# Changing a nanobody against UPF0235 protein ENW02_01450

The target is UPF0235 protein ENW02_01450 from Candidatus Woesearchaeota archaeon.

Target sequence: MKIVTVKIKPNASETKILSQNENKLEVAVAAPPEQNKANIELLKFLTKHFKSKVKIIRGLHSREKIIKID

Starting nanobody, numbered sequentially: QVQLVESGGGLVQSGDSLRLSCTASGRISDLNVVGWYRQAPGKRRELVADINDEGKAEYADSVKGRFTISRDNTKDTVYLQMNSLKPEDTAVYYCNALDFEKHAAYWGKGTQVTVSS

The predicted pose of the binder on its target:
């Protein structure tokens, strides 16, 4: 189990990591923020990146999120 | 695949209360976030309130103090208690759910709420 802070930039042309520190990620997300579209894209991306289940535990509607990685 | 069915909409007067229900075809305890969005004519669909699987609720600023979201996992139902209704609350209200593991969002067909002055 790992906890990371993820700051997202939605409406990007592609989903990718912009920067990474020990427990912080900045992620461009290729989806609009409305109606949880960016959240779903982020979860898909992070699941693939970490090869683990991911859960948004805080900041669902915020650009800064706390994410649990199993 | 999860189906969401809303009920409890209707026509009420300003100052009235109304309770919306959303029943899931599966177990809502398996859904990470459940909640309500609304769309007024000519406007974008916007968040009203949601509640996560740990019971933490979030509300749009325009409804804080007037609306309360709750969930009953034994009935697979999410409720929106709407007090002190205003004409500005007039909209179609949609139930929404997120499954983080399946990377899926589910939507109901909506229920109309109309608040007359």
């Amino acid at each position: 189990m790992k906890i990371v802070t993820v700051k997202i930039k939605p409406n990007a042309s592609e989903t990718k990591i912009l920067s990474q520190n020990e427990n912080k990620l900045e992620v461009a997300v290729a989806a609009p923020p409305e109606q949880n579209k960016a959240n779903i894209e982020l979860l898909k991306f992070l699941t693939k990146h970490f090869k683990s289940k991911v859960k948004i535990i805080r900041g669902l509607h915020s650009r800064e999120k706390i994410i649990k990685i199993d | 695949q999860v189906q969401l069915v809303e009920s409890g909409g209707g026509l009420v007067q300003s100052g009235d209360s109304l309770r919306l229900s959303c029943t899931a075809s599966g177990r809502i305890s398996d859904l990470n976030v459940v909640g309500w969005y609304r769309q007024a004519p000519g406007k974008r669909r916007e968040l009203v309130a949601d509640i996560n699987d740990e019971g933490k609720a979030e509300y749009a600023d325009s409804v804080k103090g007037r609306f309360t979201i709750s969930r009953d996992n034994t009935k697979d139902t999410v409720y929106l208690q709407m007090n002190s209704l205003k004409p500005e609350d007039t909209a179609v209200y949609y139930c929404n759910a997120l499954d983080f593991e399946k990377h899926a969002a589910y939507w109901g067909k909506g229920t109309q709420v109309t608040v007359s002055s």

All structures and binding outcomes here are computed predictions, not laboratory measurements.

## Asp50→Ser and Leu98→Tyr

Problem: After the binder changes Asp50→Ser and Leu98→Tyr, does predicted binding go down?

Solution: Yes, sharply, so the start remains the best design so far, the baseline until something improves on it. Originally, CDR2's Asp50 hydrogen-bonds to target His61, and CDR3's Leu98 rests against target Asn36, Ile40 and Leu60. The variant cannot be placed reliably, and neither change can be singled out.

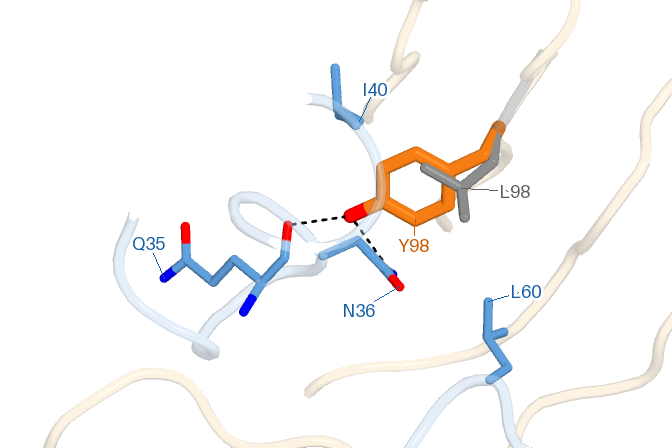
Leu98→Tyr, old side chain gray and new orange, with target Gln35, Asn36, Ile40 and Leu60 in blue. The close-ups each come from a single predicted structure, whose polar contacts are dashed; the text counts only contacts that most of the models share.

## Asn32→Arg and Asn96→Asp

Problem: Do Asn32→Arg and Asn96→Asp improve predicted recognition?

Solution: No, it worsens greatly. CDR1's Asn32 grazes target Lys55, and CDR3's Asn96 grazes target Asn36. Arginine might repel that lysine, but no dependable structure emerges to check this.

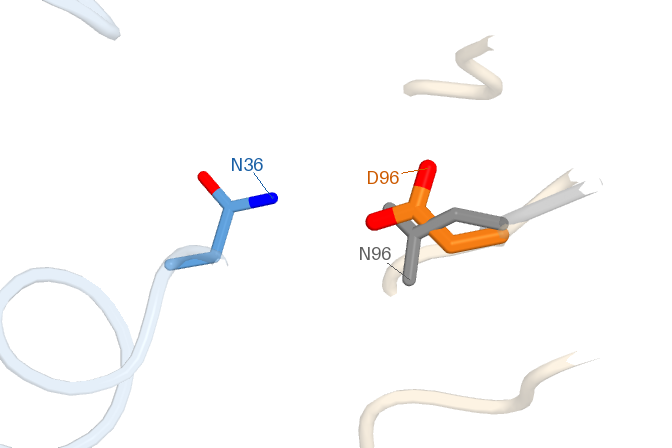
Asn96→Asp, overlaid on the earlier pose, with target Asn36.

## Val33→Met and Asn96→Thr

Problem: What would you expect Val33→Met and Asn96→Thr to do to binding?

Solution: Probably weaken it severely. CDR1's Val33 sits against target Leu60, where longer methionine may not fit. Threonine also alters the edge near target Asn36, and the new arrangement is uncertain.

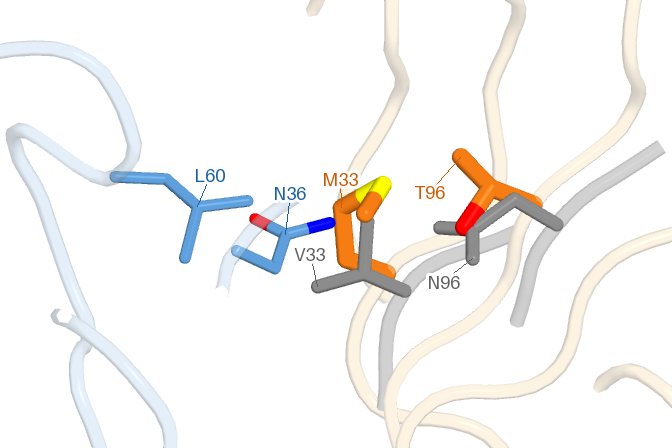
Val33→Met and Asn96→Thr with target Asn36 and Leu60.

## Leu98→Ile and Phe100→Tyr

Problem: If we introduce Leu98→Ile and Phe100→Tyr, does computed binding drop?

Solution: Yes, steeply. CDR3's Phe100 lies against target Leu43, Lys55, Ile56 and Leu60. This largely hydrophobic patch may tolerate shifted branching or an added hydroxyl poorly, though the new contacts are unresolved.

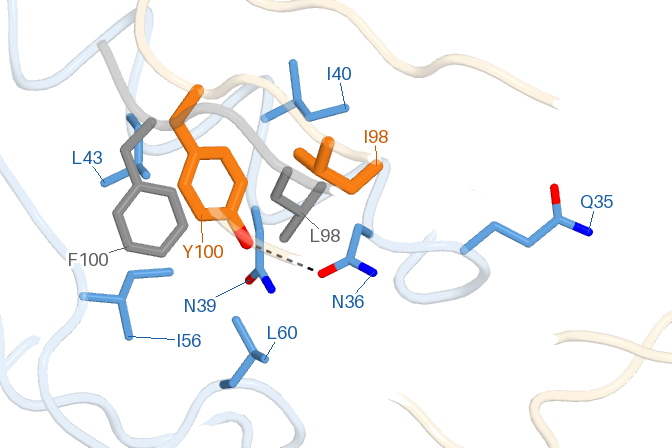
Leu98→Ile and Phe100→Tyr with target Gln35, Asn36, Asn39, Ile40, Leu43, Ile56 and Leu60.

## Asn52→Asp and His103→Phe

Problem: Would Asn52→Asp and His103→Phe strengthen the modelled grip?

Solution: No, it stays roughly level, and neither is kept. CDR2's position 52 makes no lasting contact either way. In CDR3, phenylalanine preserves histidine's packing against target Leu43, Lys44 and Thr47 but loses the hydrogen bond to that threonine. A new salt bridge from binder Glu54 to target Lys55 may offset this and packing lost elsewhere.

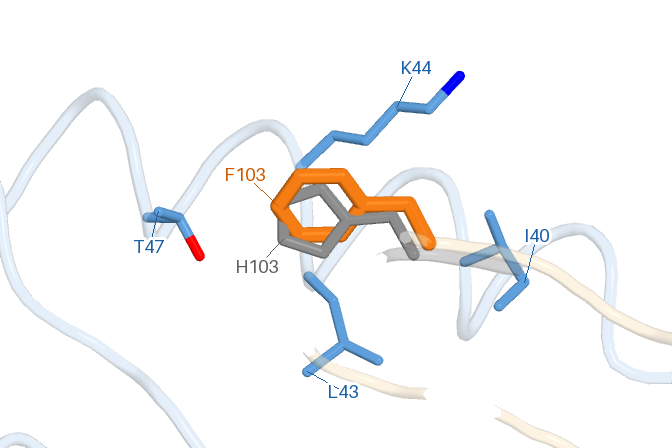
His103→Phe with target Ile40, Leu43, Lys44 and Thr47.

## Asp53→Tyr and Glu58→Asp

Problem: After Asp53→Tyr and Glu58→Asp in CDR2, does predicted binding fall?

Solution: Yes, a long way. Tyrosine trades a salt bridge to target Lys55 for glancing contact, a plausible cause. Binder Asp58 settles against target His61, but binder Leu98 loses target Leu60.

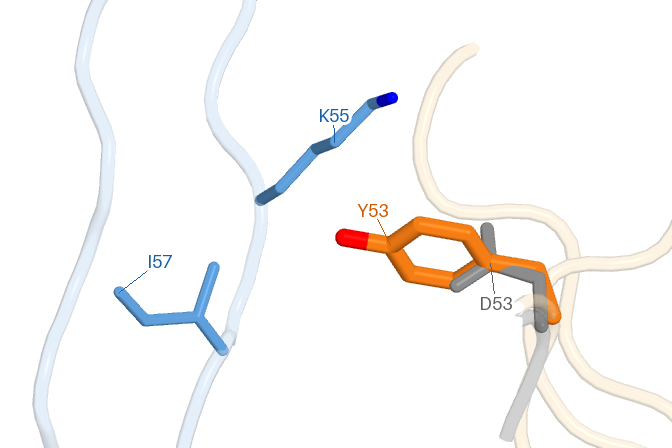
Asp53→Tyr with target Lys55 and Ile57.

## Leu98→Glu

Problem: Does Leu98→Glu improve predicted recognition?

Solution: No, it becomes far worse. No reliable complex emerges, probably because a charged side chain is costly to bury against hydrophobic target Ile40 and Leu60.

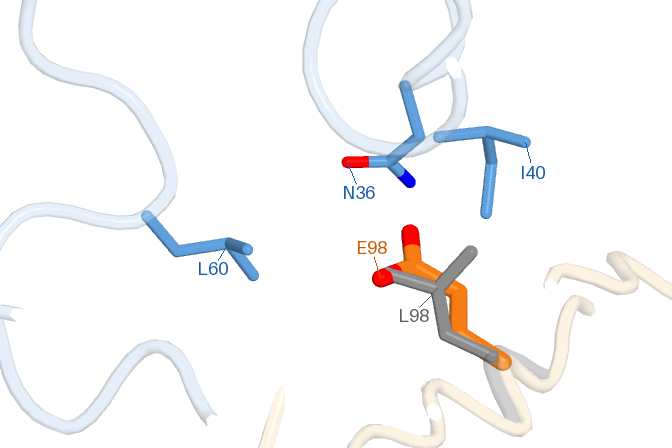
Leu98→Glu, overlaid on the earlier pose, with target Asn36, Ile40 and Leu60.

## Asn32→Asp and Lys56→Arg

Problem: What would you expect Asn32→Asp and Lys56→Arg to do to binding?

Solution: Probably strengthen it, and both are carried forward. Aspartate turns a faint contact with target Lys55 into a salt bridge. In CDR2, arginine adds packing against target Arg58 despite their like charges, perhaps because flat guanidinium groups can stack. Either could explain the gain, which comes although binder Leu98 loses target Ile40.

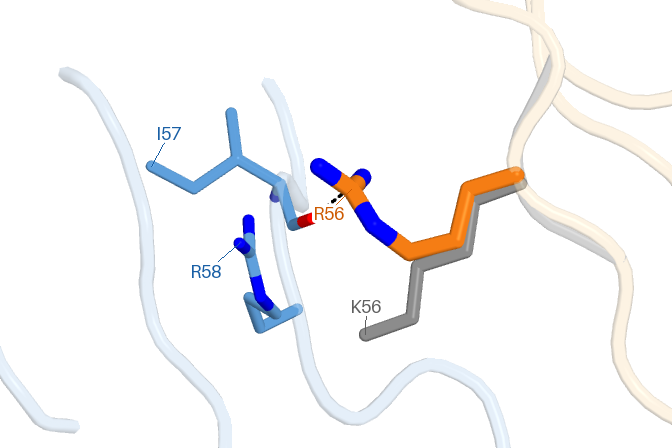
Lys56→Arg with target Ile57 and Arg58.

## Asp32→Asn and Val33→Pro

Problem: If we introduce Asp32→Asn and Val33→Pro, does computed binding drop?

Solution: Yes, heavily. The replaced residues contact target Lys55 and Leu60, and the variant's placement is uncertain. Since the starting binder accommodates Asn32, suspicion falls on proline, which constrains the backbone.

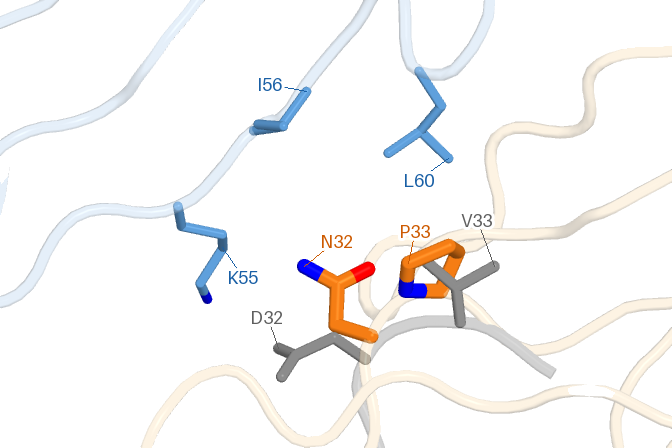
Asp32→Asn and Val33→Pro with target Lys55, Ile56 and Leu60.

## Leu98→Met and Phe100→Leu

Problem: Would Leu98→Met and Phe100→Leu strengthen the modelled grip?

Solution: No, they weaken it greatly, leaving no trustworthy structure. Both replacements remain hydrophobic, suggesting that the surface around target Leu60 also demands a particular shape.

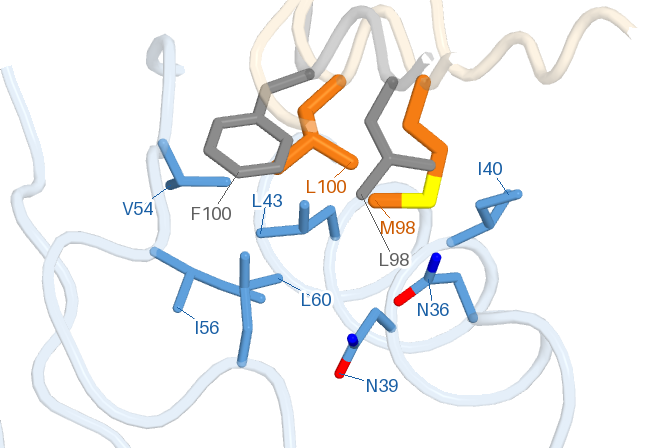
Leu98→Met and Phe100→Leu with target Asn36, Asn39, Ile40, Leu43, Val54, Ile56 and Leu60.

## Phe100→Trp and Glu101→Trp

Problem: After Phe100→Trp and Glu101→Trp in CDR3, does predicted binding go down?

Solution: Yes, sharply. Binder Trp100 additionally reaches target Asn39 and Ile40, while binder Trp101 still touches target Lys53 but loses the salt bridge. Binder Arg56 and Leu98 also lose packing, so the extra bulk may unsettle the fit.

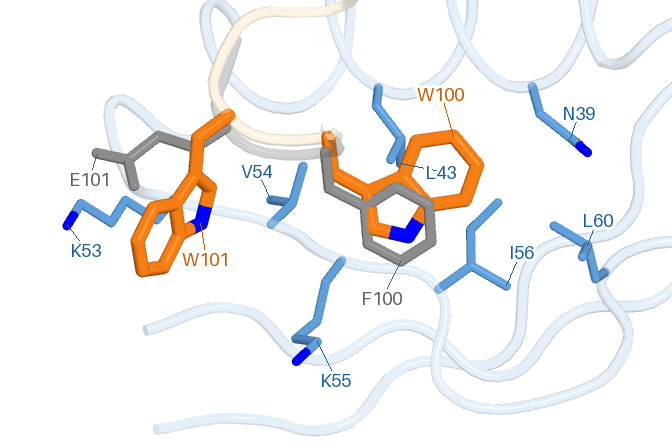
Phe100→Trp and Glu101→Trp with target Asn39, Leu43, Lys53, Val54, Lys55, Ile56 and Leu60.

## Glu101→Pro

Problem: Does Glu101→Pro improve predicted recognition?

Solution: No, it worsens. The packing and salt bridge with target Lys53 disappear. Binder Asp32 also loses its salt bridge and binder Phe100 leaves target Leu60, suggesting a wider disturbance.

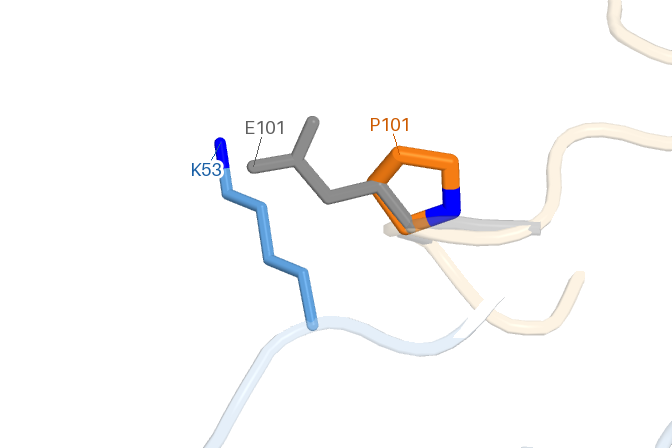
Glu101→Pro with target Lys53.

## Asp32→Glu and Arg56→Phe

Problem: What would you expect Asp32→Glu and Arg56→Phe to do to binding?

Solution: Probably weaken it greatly. Glutamate keeps the charge yet only brushes target Lys55, and phenylalanine gives up arginine's contact with target Arg58. Either loss may contribute.

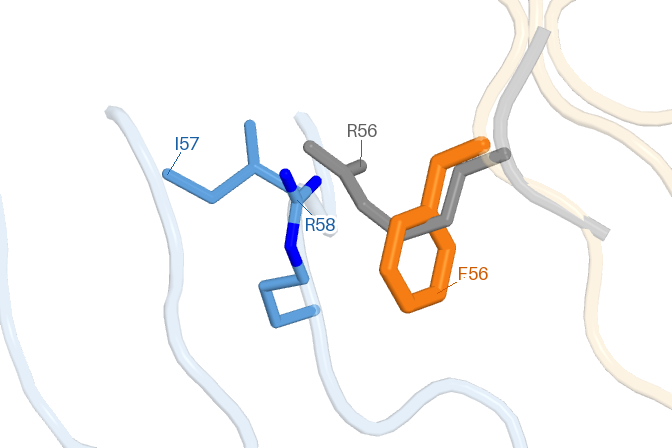
Arg56→Phe with target Ile57 and Arg58.

## Ala105→Asn

Problem: If we introduce Ala105→Asn in CDR3, does computed binding drop?

Solution: No, it rises, and the change is kept. Alanine hardly reaches target Ile40. Asparagine packs against it and hydrogen-bonds to the backbone of target Gln35, so its greater reach and polar tip probably explain the gain.

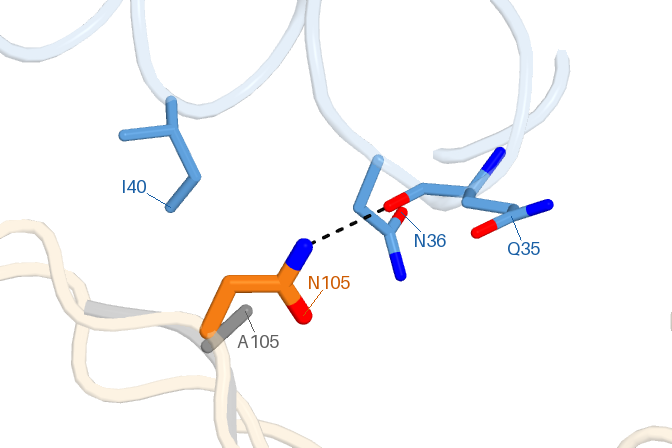
Ala105→Asn with target Gln35, Asn36 and Ile40.

## Arg56→Tyr and Asn96→Asp

Problem: Would Arg56→Tyr and Asn96→Asp strengthen the modelled grip?

Solution: No, they weaken it severely. In the best design so far, binder Arg56 hydrogen-bonds to target Ile57's backbone, and binder Asn96 to target Asn36. Both bonds vanish, as do binder Asn105's contacts. Tyrosine still lies against target Arg58, but packing apparently cannot replace these polar links.

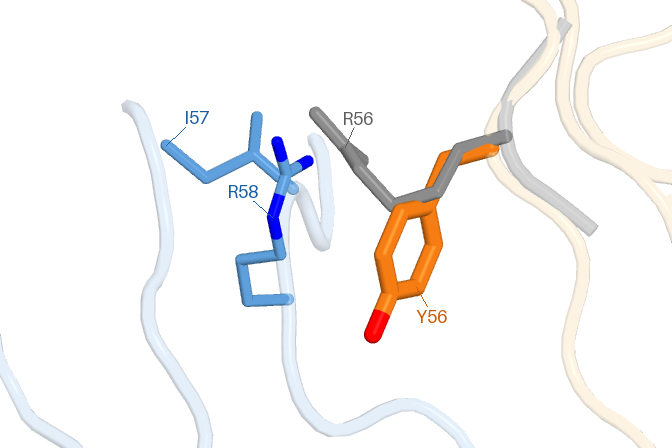
Arg56→Tyr with target Ile57 and Arg58.

## Phe100→Tyr and Asn105→Ile

Problem: After Phe100→Tyr and Asn105→Ile, does predicted binding fall?

Solution: Yes, it falls. Tyrosine loses target Leu60. Isoleucine touches target Asn36 and Ile40, but its side chain cannot hydrogen-bond to target Gln35, and binder Asn96 loses its hydrogen bond too. Either change could be responsible.

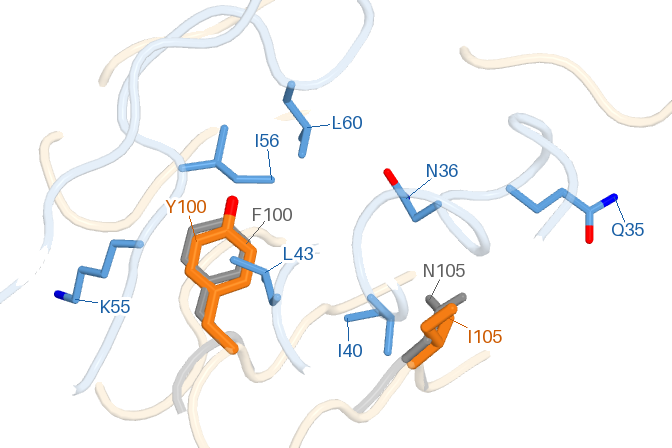
Phe100→Tyr and Asn105→Ile with target Gln35, Asn36, Ile40, Leu43, Lys55, Ile56 and Leu60.

## Asp32→Asn

Problem: Does Asp32→Asn improve predicted recognition?

Solution: No, it is essentially unaffected, and aspartate stays. The salt bridge to target Lys55 fades to a light touch with little consequence. This suggests that Lys56→Arg supplies most of the earlier paired gain.

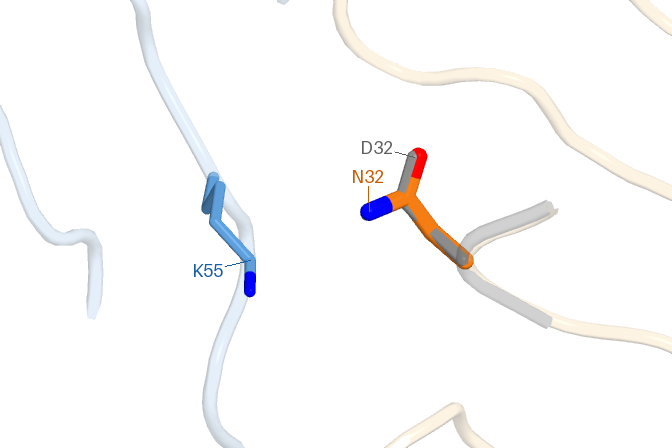
Asp32→Asn with target Lys55.

## Ala57→Ile and Ala104→Gly

Problem: What would you expect Ala57→Ile and Ala104→Gly to do to binding?

Solution: Probably strengthen it, and both are kept. Before and after, CDR2's position 57 has no stable target contact, and CDR3's position 104 only skims target Ile40. The contacts do not explain this gain.

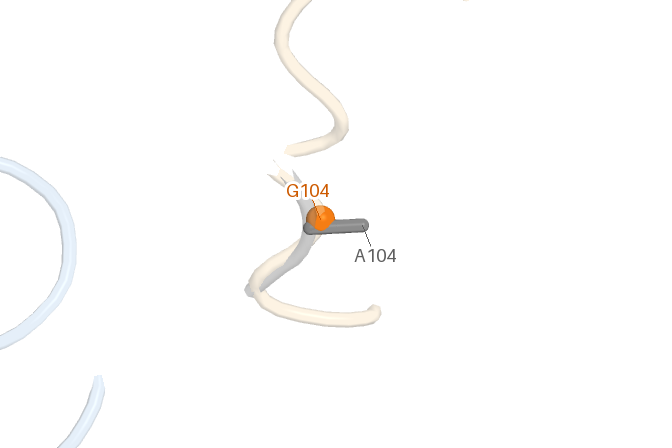
Ala104→Gly, with no target residue close enough to draw.

## What this target wants from a binder

The best design overall carries Asn32→Asp, Lys56→Arg, Ala57→Ile, Ala104→Gly and Ala105→Asn. It is predicted to bind far better than the start, with a confidently modelled interface.

Final sequence: QVQLVESGGGLVQSGDSLRLSCTASGRISDLDVVGWYRQAPGKRRELVADINDEGRIEYADSVKGRFTISRDNTKDTVYLQMNSLKPEDTAVYYCNALDFEKHGNYWGKGTQVTVSS

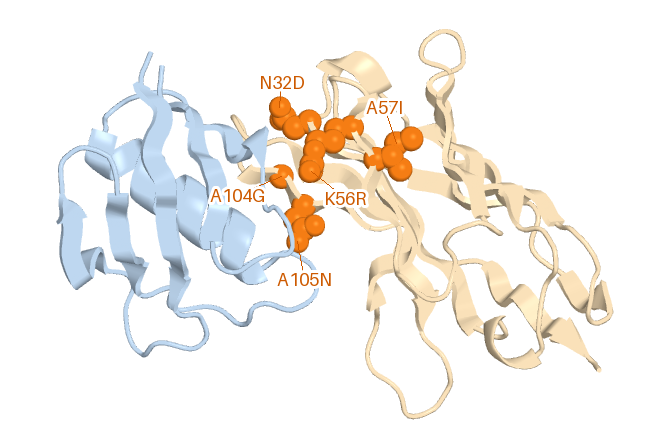
The final complex, target pale blue and binder pale orange, with side chains that differ from the start as orange spheres.

The predictions favor a closely fitted hydrophobic center, with binder Val33, Leu98 and Phe100 around target Leu60. Nearby, a ring at binder position 103, histidine or apparently phenylalanine, covers the target helix at Leu43, Lys44 and Thr47.

Around this center, they favor acidic binder Asp53 and Glu101 facing target Lys55 and Lys53, binder Asp50 bonding to target His61, and binder Arg56 against target Arg58. The amides of binder Asn96 and Asn105 suit target Asn36 and the backbone of target Gln35. Binder Ile57 and Gly104 are favored as a pair, while the charge on binder Asp32 appears optional.

The predictions argue against a negative charge at binder position 98 and proline at 101. Less directly, paired changes warn against reshaping the hydrophobic center, replacing binder Asn96, or putting aromatic rings at binder positions 53, 56 and 101.